# Reshaping a Nanobody Against a RelE/ParE-Family Toxin

The most distinctive residue of this site is an aspartate on a helix of the target, a negative charge amid mostly polar and greasy neighbors. The target is a RelE/ParE-family toxin from Photorhabdus, the toxic half of a toxin-antitoxin pair. The binder is a nanobody. Structures and rankings alike were computed with a structure prediction model, not measured in the lab.

Target sequence: MSSVIVTPAATRDINRLIDFLYQRDTVAAKSALSIISKHIQALESNVLSGRPTEIYPLFELIIPFGGTGYILLYRELPGSNTRYILAIRHQREINYKH

Starting nanobody: QVQLQESGGGLVQAGGSLRLSCKASGITFSDSMTTWYRQAPGKERELVALITTRGHAVTVDSVKGRFTISRDNVQNTVYLEMNNLKPEDTAVYYCNAQSSSSGPSYWGQGTQVTVSS

Predicted starting complex, target first:
Amino acid sequence: MSSVIVTPAATRDINRLIDFLYQRDTVAAKSALSIISKHIQALESNVLSGRPTEIYPLFELIIPFGGTGYILLYRELPGSNTRYILAIRHQREINYKH
Amino acid sequence: QVQLQESGGGLVQAGGSLRLSCKASGITFSDSMTTWYRQAPGKERELVALITTRGHAVTVDSVKGRFTISRDNVQNTVYLEMNNLKPEDTAVYYCNAQSSSSGPSYWGQGTQVTVSS
Repeated sequence: MSSVIVTPAATRDINRLIDFLYQRDTVAAKSALSIISKHIQALESNVLSGRPTEIYPLFELIIPFGGTGYILLYRELPGSNTRYILAIRHQREINYKH
Repeated sequence: QVQLQESGGGLVQAGGSLRLSCKASGITFSDSMTTWYRQAPGKERELVALITTRGHAVTVDSVKGRFTISRDNVQNTVYLEMNNLKPEDTAVYYCNAQSSSSGPSYWGQGTQVTVSS
């Protein structure tokens, strides 16, 4: 059975994303937590897999939410049963960093 | 050293209530984000509730309206209040905490919750 480890950096990302959304819409914040949790579970059960990035062995999984969504970055080495969630970002955050 | 100690688990009938506690030493919950996870037999660990550093409490849809996460900064303790418990809530419940600054997260040993029909 594969496993998923949510790294400290990814946990801080969840905290930041939920705080931001909670201040604007508490219902949306609860929905966002649920959809993020479901996608993490889907990675753990191999129901979903992310797309490879340009940087081996990094993958990203799109988490749709409303009109945009989140991007989950994870690492998985061949032969490993563990996926390490490294970051979770809102799509707007990625655009701003360019 | 950082230690997290969960307590309050046990055997309860369906429809009943439990309050789990996570008491910390070596880390301050008022400066931390805290998450409750659970792991049922044969299943992967799943997030059920989160309280952010700023004190915003959220739960996942599966426990919405039944579970409440809260924090007591004076006692340095985070709670998970569980109401209207169902057999599918049977799991080991784990507390996870992380300081708002950088650094690792910390796990408690877990507390067993068993809900009988």

That aspartate is target Asp19. In the starting model, the nanobody's second loop (CDR2) surrounded it: binder Thr52 and His56 hydrogen-bonded to it, and Arg54 packed against it. Nearby, binder Val58 and Leu47 covered target Leu33. In the third loop (CDR3), the side chain of binder Gln98 hydrogen-bonded to the backbone of target Pro8, and the backbone of binder Gly103 to target Arg12. Binder Met33, in the first loop (CDR1), packed on target Thr11, Arg12 and Asn15.

Each candidate below was built on the template, the best design so far.

## Candidate 1: Phe50 and Gly101

This candidate placed phenylalanine in place of Leu50 in CDR2 and glycine in place of Ser101 in CDR3. It ranked far lower than the template, which stayed as it was. Leu50 had only grazed target Ile14 and Leu33, and Ser101 had only grazed target Arg12. The model found no dependable placement for the new pair, and the old contacts, so slight, don't explain so large a drop.

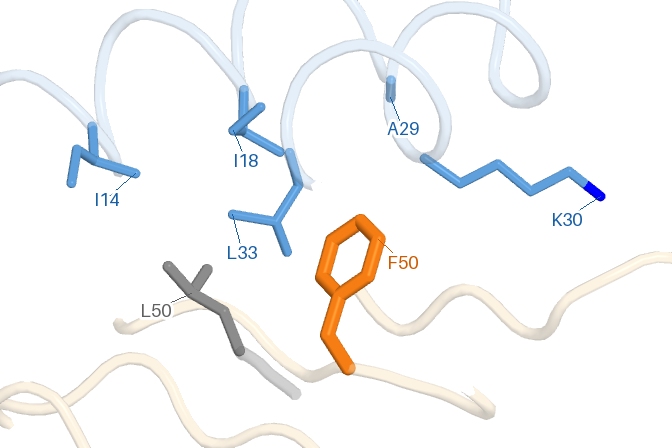
Phenylalanine in place of Leu50 near target Ile14 and Leu33, with the old side chain gray, the new one orange and target residues blue. Each close-up shows one of several predicted models, with close polar atoms joined by dashes; the text counts only contacts that most of the models share.

## Candidate 2: Ile50, Asp52, Asn53 and Gln54

Four CDR2 replacements came together: isoleucine in place of Leu50, aspartate in place of Thr52, asparagine in place of Thr53 and glutamine in place of Arg54. The candidate ranked far lower, and the template was kept. Thr52 had hydrogen-bonded to target Asp19, Arg54 had packed on it, and the backbone of Thr53 had hydrogen-bonded to target Asn15. No reliable pose emerged for the variant. One likely factor is that Asp52 set a second negative charge beside Asp19.

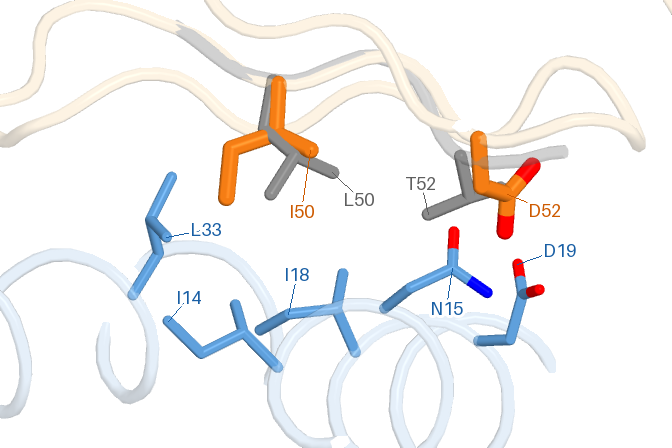
Aspartate in place of Thr52 and isoleucine in place of Leu50, laid onto the template's pose near target Asn15, Asp19 and Leu33.

## Candidate 3: Phe50, Val98, Gly101 and Ala102

Here phenylalanine replaced Leu50, valine replaced Gln98, glycine replaced Ser101 and alanine replaced Ser102. The candidate ranked higher and became the new template, carrying all four replacements forward. The predicted pose shifted. Phe50 now packed on target Leu33, while Val98 gave up the hydrogen bond to Pro8 but packed on target Pro8, Thr11 and Arg12. The backbones of Gly101 and Ala102 both hydrogen-bonded to Arg12. Elsewhere, binder Tyr37 gained packing on target Ile5 and a side-chain hydrogen bond to the backbone of Val6, and binder Glu44 moved away from the like charge of target Glu44. Greasier side chains probably suited Leu33 and Pro8, though the four were never separated.

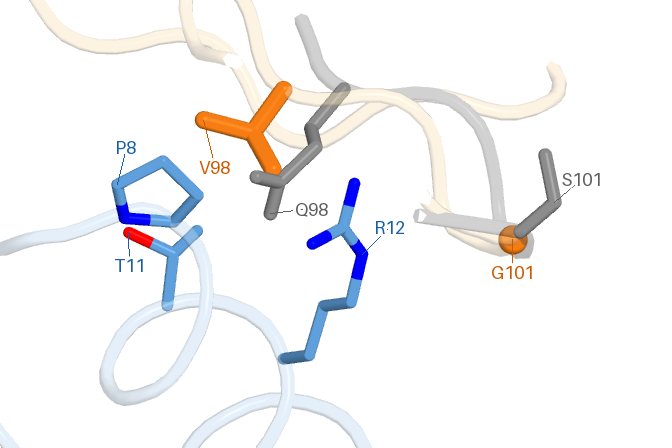
Valine in place of Gln98 and glycine in place of Ser101 near target Pro8, Thr11 and Arg12.

## Candidate 4: Gly50, Ile58, Gly100 and His101

The next set was glycine in place of Phe50, isoleucine in place of Val58, glycine in place of Ser100 and histidine in place of Gly101. It ranked far lower, so the template did not change. Phe50 and Val58 had both packed on target Leu33, Gly101 had offered its backbone to target Arg12, and Ser100 had made only slight contact there. The variant settled into no trustworthy pose. Glycine has no side chain with which to cover Leu33, which may be part of the reason.

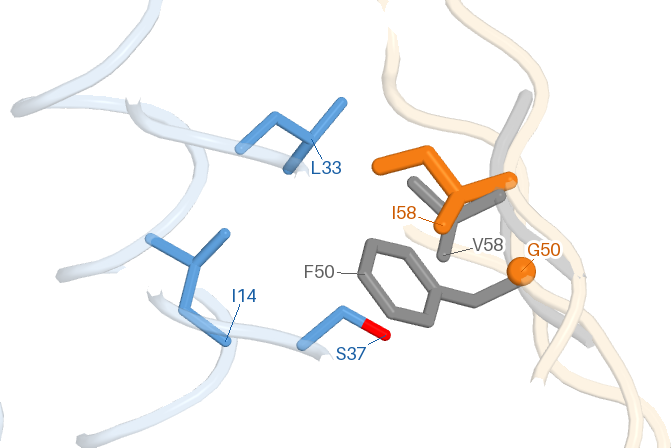
Isoleucine in place of Val58 and glycine in place of Phe50, laid onto the template's pose near target Ile14, Leu33 and Ser37.

## Candidate 5: Leu58, Gly100 and Leu103

Leucine went in place of Val58, glycine in place of Ser100 and leucine in place of Gly103. Again the candidate ranked far lower and was set aside. Val58 had packed on target Leu33, and the backbone of Gly103 had hydrogen-bonded to target Arg12. The model could not place the variant with confidence. Leu103 put a bulky side chain where there had been none, perhaps crowding the loop.

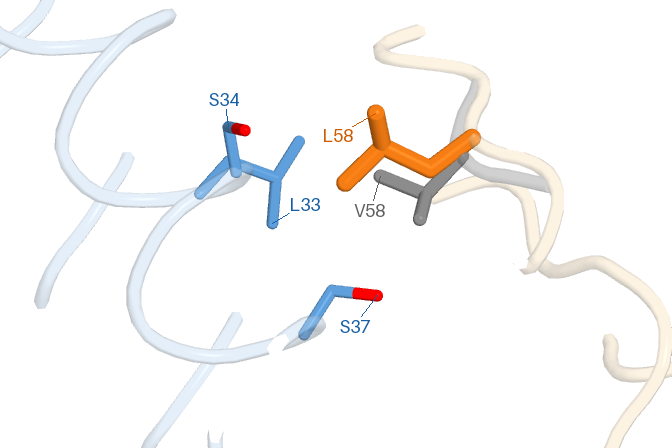
Leucine in place of Val58, laid onto the template's pose near target Leu33, Ser34 and Ser37.

## Candidate 6: Ser53, Lys54, Gly99 and Ala100

This candidate carried serine in place of Thr53, lysine in place of Arg54, glycine in place of Ser99 and alanine in place of Ser100. It ranked far lower; the template stood. Thr53 had hydrogen-bonded to target Asn15 through both backbone and side chain, Arg54 had formed a salt bridge with target Asp19, and the backbone of Ser99 had hydrogen-bonded to target Arg12. No firm pose replaced these. Since serine keeps the hydroxyl and lysine the positive charge, simple chemistry does not explain the result.

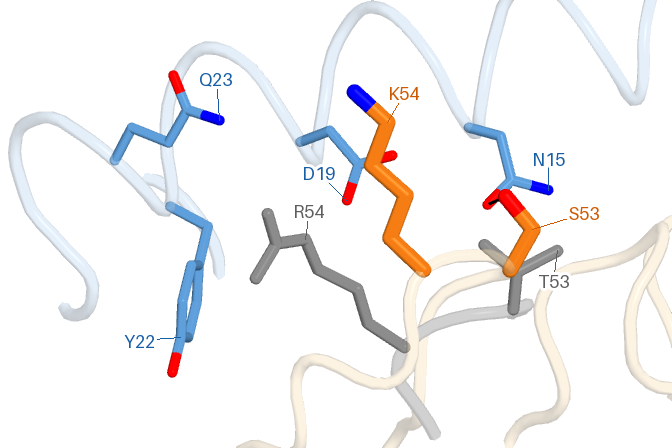
Serine in place of Thr53 and lysine in place of Arg54 near target Asn15, Asp19 and Tyr22.

## Candidate 7: Phe33, Ile99 and Pro105

Phenylalanine took the place of Met33, isoleucine that of Ser99 and proline that of Ser105. This version ranked higher, and its three replacements joined the template. Phe33 packed on target Thr11 and Ile14, just as Met33 had. Pro105 now packed on target Pro8, which Ser105 had only grazed. There were costs: the backbones of residues 99 and 102 lost their hydrogen bonds to target Arg12, and Val98 no longer packed on it. The new nonpolar contact at Pro8 may have outweighed them.

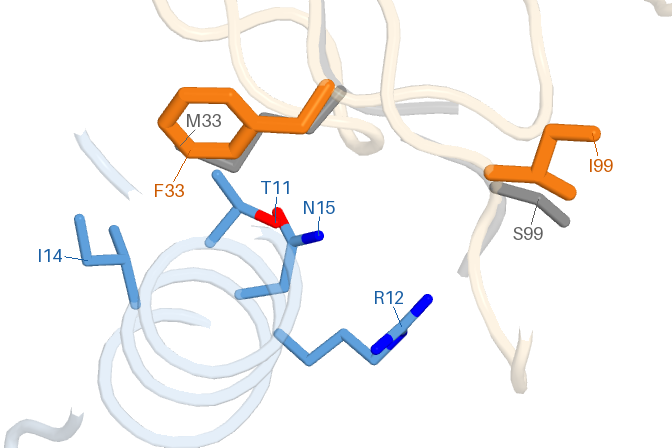
Phenylalanine in place of Met33 and isoleucine in place of Ser99 near target Thr11, Arg12 and Ile14.

## Candidate 8: Asp33, Ala58, Asp98 and Val102

Aspartate replaced both Phe33 and Val98, alanine replaced Val58 and valine replaced Ala102. The result ranked far lower, leaving the template in place. Phe33 had packed on target Thr11 and Ile14, Val98 on target Pro8 and Thr11, and Val58 on target Leu33. The model offered no secure pose for the variant. Two charged side chains were probably poor substitutes for greasy ones against Ile14 and Pro8.

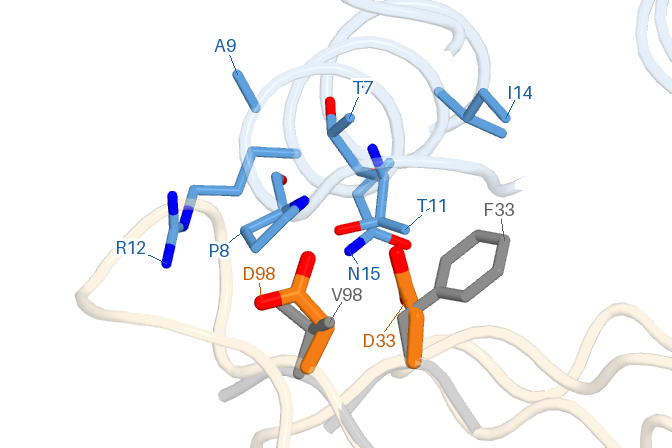
Aspartate in place of Val98 and of Phe33, laid onto the template's pose near target Pro8, Thr11 and Ile14.

## Candidate 9: Ile98 and Tyr105

Only CDR3 changed here, with isoleucine in place of Val98 and tyrosine in place of Pro105. The candidate ranked far lower and was not carried forward. Both original residues had packed on target Pro8, and Val98 also on target Thr11. The prediction no longer held a clear pose. Both newcomers are larger, so tight space around Pro8 is a possible cause.

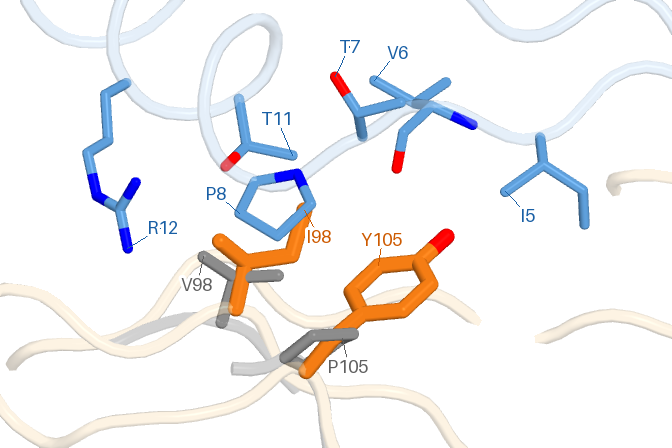
Tyrosine in place of Pro105 and isoleucine in place of Val98, laid onto the template's pose near target Pro8, Thr11 and Arg12.

## Candidate 10: Tyr54, Asn59, Phe98 and Tyr102

The replacements were tyrosine in place of Arg54, asparagine in place of Thr59, phenylalanine in place of Val98 and tyrosine in place of Ala102. Together they ranked far lower, and the template remained. Arg54 had held a salt bridge with target Asp19, and Val98 had packed on target Pro8 and Thr11; Thr59 had only brushed target Gln41. The variant had no well-defined pose. Tyrosine cannot supply the positive charge that Asp19 had been paired with, a plausible contributor.

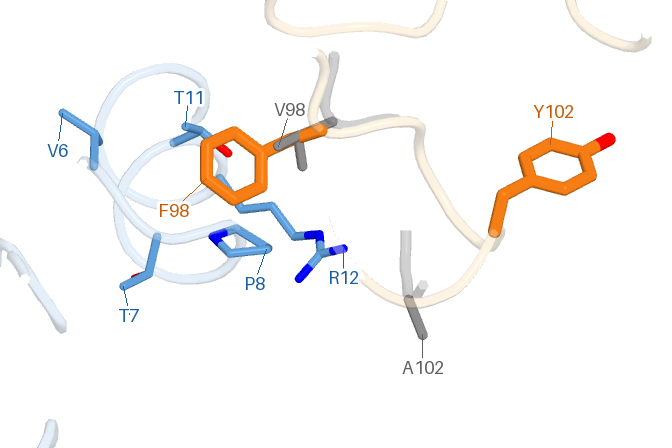
Phenylalanine in place of Val98 and tyrosine in place of Ala102, laid onto the template's pose near target Pro8, Thr11 and Arg12.

## Candidate 11: Trp50, Trp52, Glu101 and Ile103

Tryptophan stood in place of both Phe50 and Thr52, glutamate in place of Gly101 and isoleucine in place of Gly103. This set ranked far lower, so nothing was carried over. Phe50 and Thr52 had packed together on target Leu33, while the backbone of Gly101 had hydrogen-bonded to target Arg12. The model lost confidence in where the binder sat. Two tryptophans may simply have been too bulky for the space over Leu33.

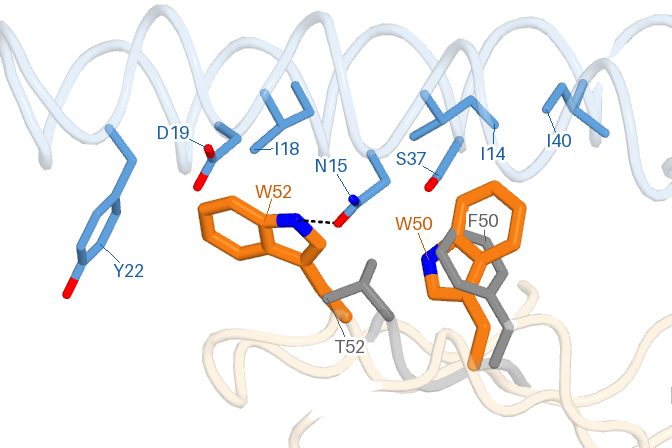
Tryptophan in place of Thr52 and of Phe50 near target Asn15, Asp19 and Ser37.

## Candidate 12: Leu58, Pro99 and Gln103

Leucine replaced Val58, proline replaced Ile99 and glutamine replaced Gly103. The candidate ranked far lower, and the template was retained. This time the pose could be read. Leu58 kept the packing on target Leu33 and added Ser37, while residues 99 and 103 still made slight contact with target Arg12. Binder Glu44 lost its packing on target Ser3. These modest changes do not account for so large a fall.

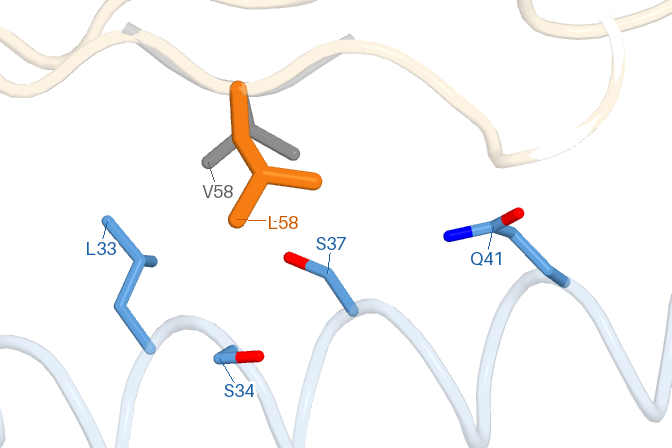
Leucine in place of Val58 near target Leu33, Ser37 and Gln41.

## Candidate 13: His54, Asn58, Glu102 and Lys103

Histidine came in place of Arg54, asparagine in place of Val58, glutamate in place of Ala102 and lysine in place of Gly103. It ranked far lower than the template, which was kept. Asn58 still packed on target Leu33 and gained packing and a hydrogen bond at target Ser37, where Phe50 now packed too. His54 exchanged the salt bridge with target Asp19 for a hydrogen bond, and residues 102 and 103 lost steady contact with the target. The weaker charge pairing at Asp19 may have mattered more than the gains at Ser37.

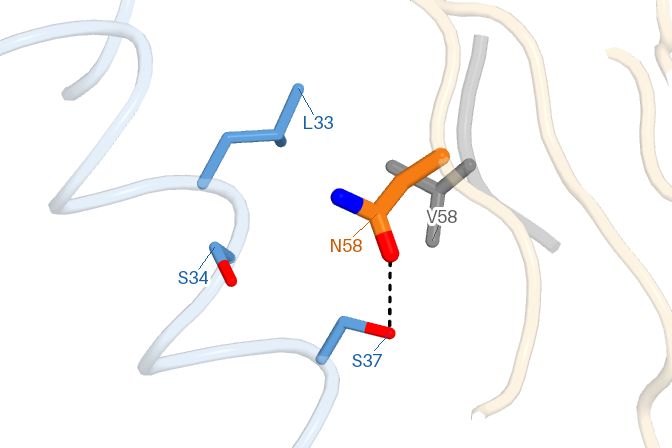
Asparagine in place of Val58 near target Leu33, Ser34 and Ser37.

## Candidate 14: His33, Val50, Phe54 and Ala103

This set put histidine in place of Phe33, valine in place of Phe50, phenylalanine in place of Arg54 and alanine in place of Gly103. It ranked far lower, and the template carried on unaltered. Phe33 had packed on target Thr11 and Ile14, Phe50 on target Leu33, and Arg54 had paired with target Asp19. No convincing pose was found for the variant. Phenylalanine's lack of charge beside Asp19 is one possible reason.

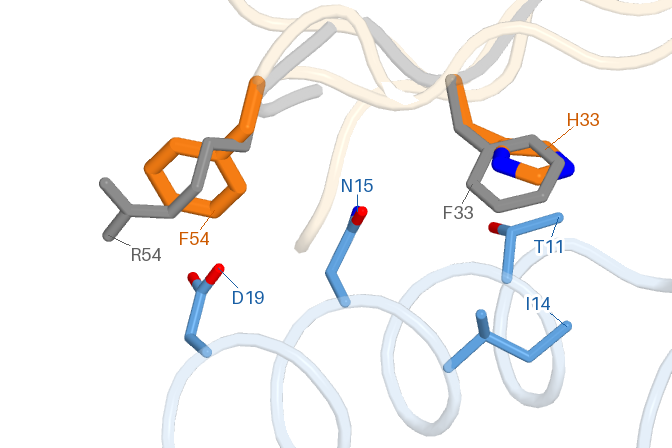
Histidine in place of Phe33 and phenylalanine in place of Arg54, laid onto the template's pose near target Thr11, Asn15 and Asp19.

## Candidate 15: His33 and Met99

Two replacements were made: histidine in place of Phe33 and methionine in place of Ile99. The candidate ranked higher, and both became part of the template. His33 kept the packing on target Thr11, gave up that on Ile14 and gained a hydrogen bond to target Asn15. The backbones of Met99 and Ala102 now hydrogen-bonded to target Arg12, on which Val98 packed once more, and Phe50 added packing on target Ser37. A polar ring probably suited Asn15 better than a greasy one, but the pair was not tested apart.

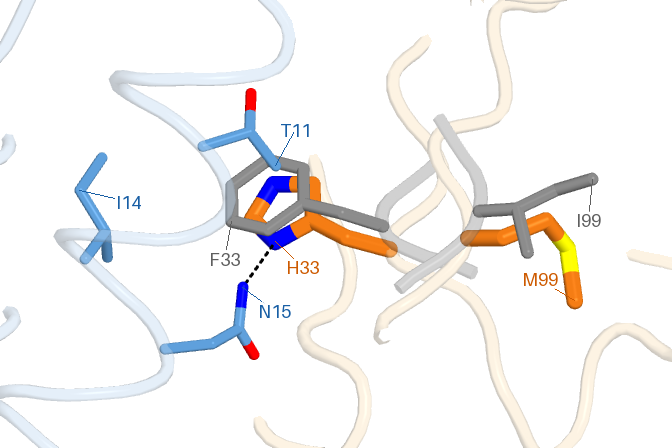
Histidine in place of Phe33 and methionine in place of Ile99 near target Thr11, Ile14 and Asn15.

## Candidate 16: Leu50, Ser52, Met104 and Asp105

Leucine replaced Phe50, serine replaced Thr52, methionine replaced Pro104 and aspartate replaced Pro105. The candidate ranked far lower and the template was unchanged. Phe50 had packed on target Leu33 and Ser37, Thr52 on Leu33, and Pro105 on target Pro8, which Pro104 had only grazed. The variant's pose was too uncertain to interpret. A charged aspartate was likely a poor match for Pro8.

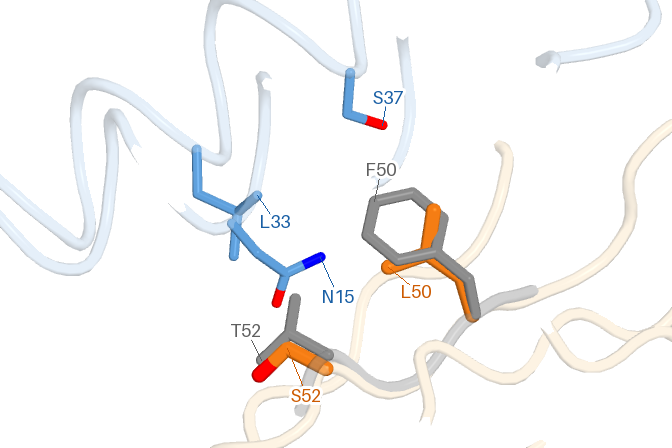
Leucine in place of Phe50 and serine in place of Thr52, laid onto the template's pose near target Asn15, Leu33 and Ser37.

## The Best Design

The best design was therefore candidate 15, which ranked far higher than the starting nanobody. It differs from the start by His33, Phe50, Val98, Met99, Gly101, Ala102 and Pro105.

Final nanobody: QVQLQESGGGLVQAGGSLRLSCKASGITFSDSHTTWYRQAPGKERELVAFITTRGHAVTVDSVKGRFTISRDNVQNTVYLEMNNLKPEDTAVYYCNAVMSGAGPPYWGQGTQVTVSS

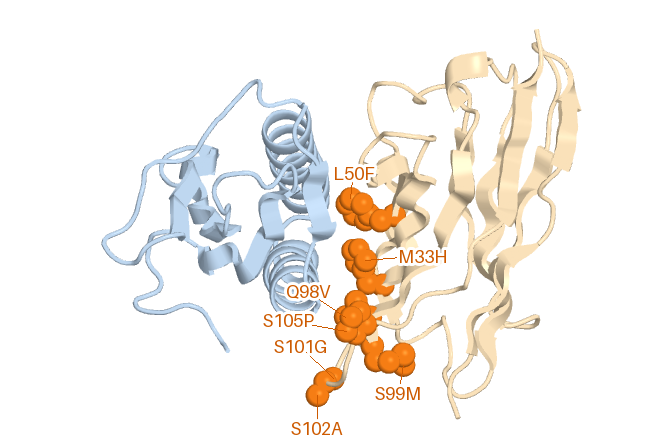
The whole final complex, with the target pale blue, the binder pale orange and the side chains that differ from the start shown as orange spheres.

## What This Target Wants from a Binder

The predictions favored a binder that meets each patch of the site in its own way. Around target Asp19, they favored arginine at binder position 54, where it forms a salt bridge. Glutamine, lysine, tyrosine, histidine and phenylalanine all appeared there in lower-ranking sets, so positive charge alone may not be enough. Next to it, Thr53 hydrogen-bonds to target Asn15, and neither asparagine nor serine appeared there in a higher-ranking design.

Target Leu33 wants greasy cover of moderate size. Phenylalanine at position 50, with Thr52 and Val58 beside it, served best in the predictions, yet the same phenylalanine ranked far lower in candidate 1, so it seems to depend on its partners. At position 33, histidine reaches both target Thr11 and Asn15, but it too succeeded in one set and failed in another.

Target Pro8 favored compact, nonpolar residues: valine at 98 and proline at 105. Aspartate or larger side chains at either position came only in lower-ranking sets. Target Arg12 is held largely by the backbone of CDR3, from Met99 through Gly103. Small residues at 101, 102 and 103 are the safest choice there, although alanine at 103 also appeared in a lower-ranking set.

The framework helps as well: in the final model, binder Asp61 forms a salt bridge with target Lys38, and Tyr37 packs on target Ile5. Two like-charge pairs remain, binder Glu46 near target Glu44 and binder Lys64 near target Lys38, and neither was varied. Because every candidate combined several replacements, these lessons describe sets that worked together in prediction, not the proven worth of any single residue.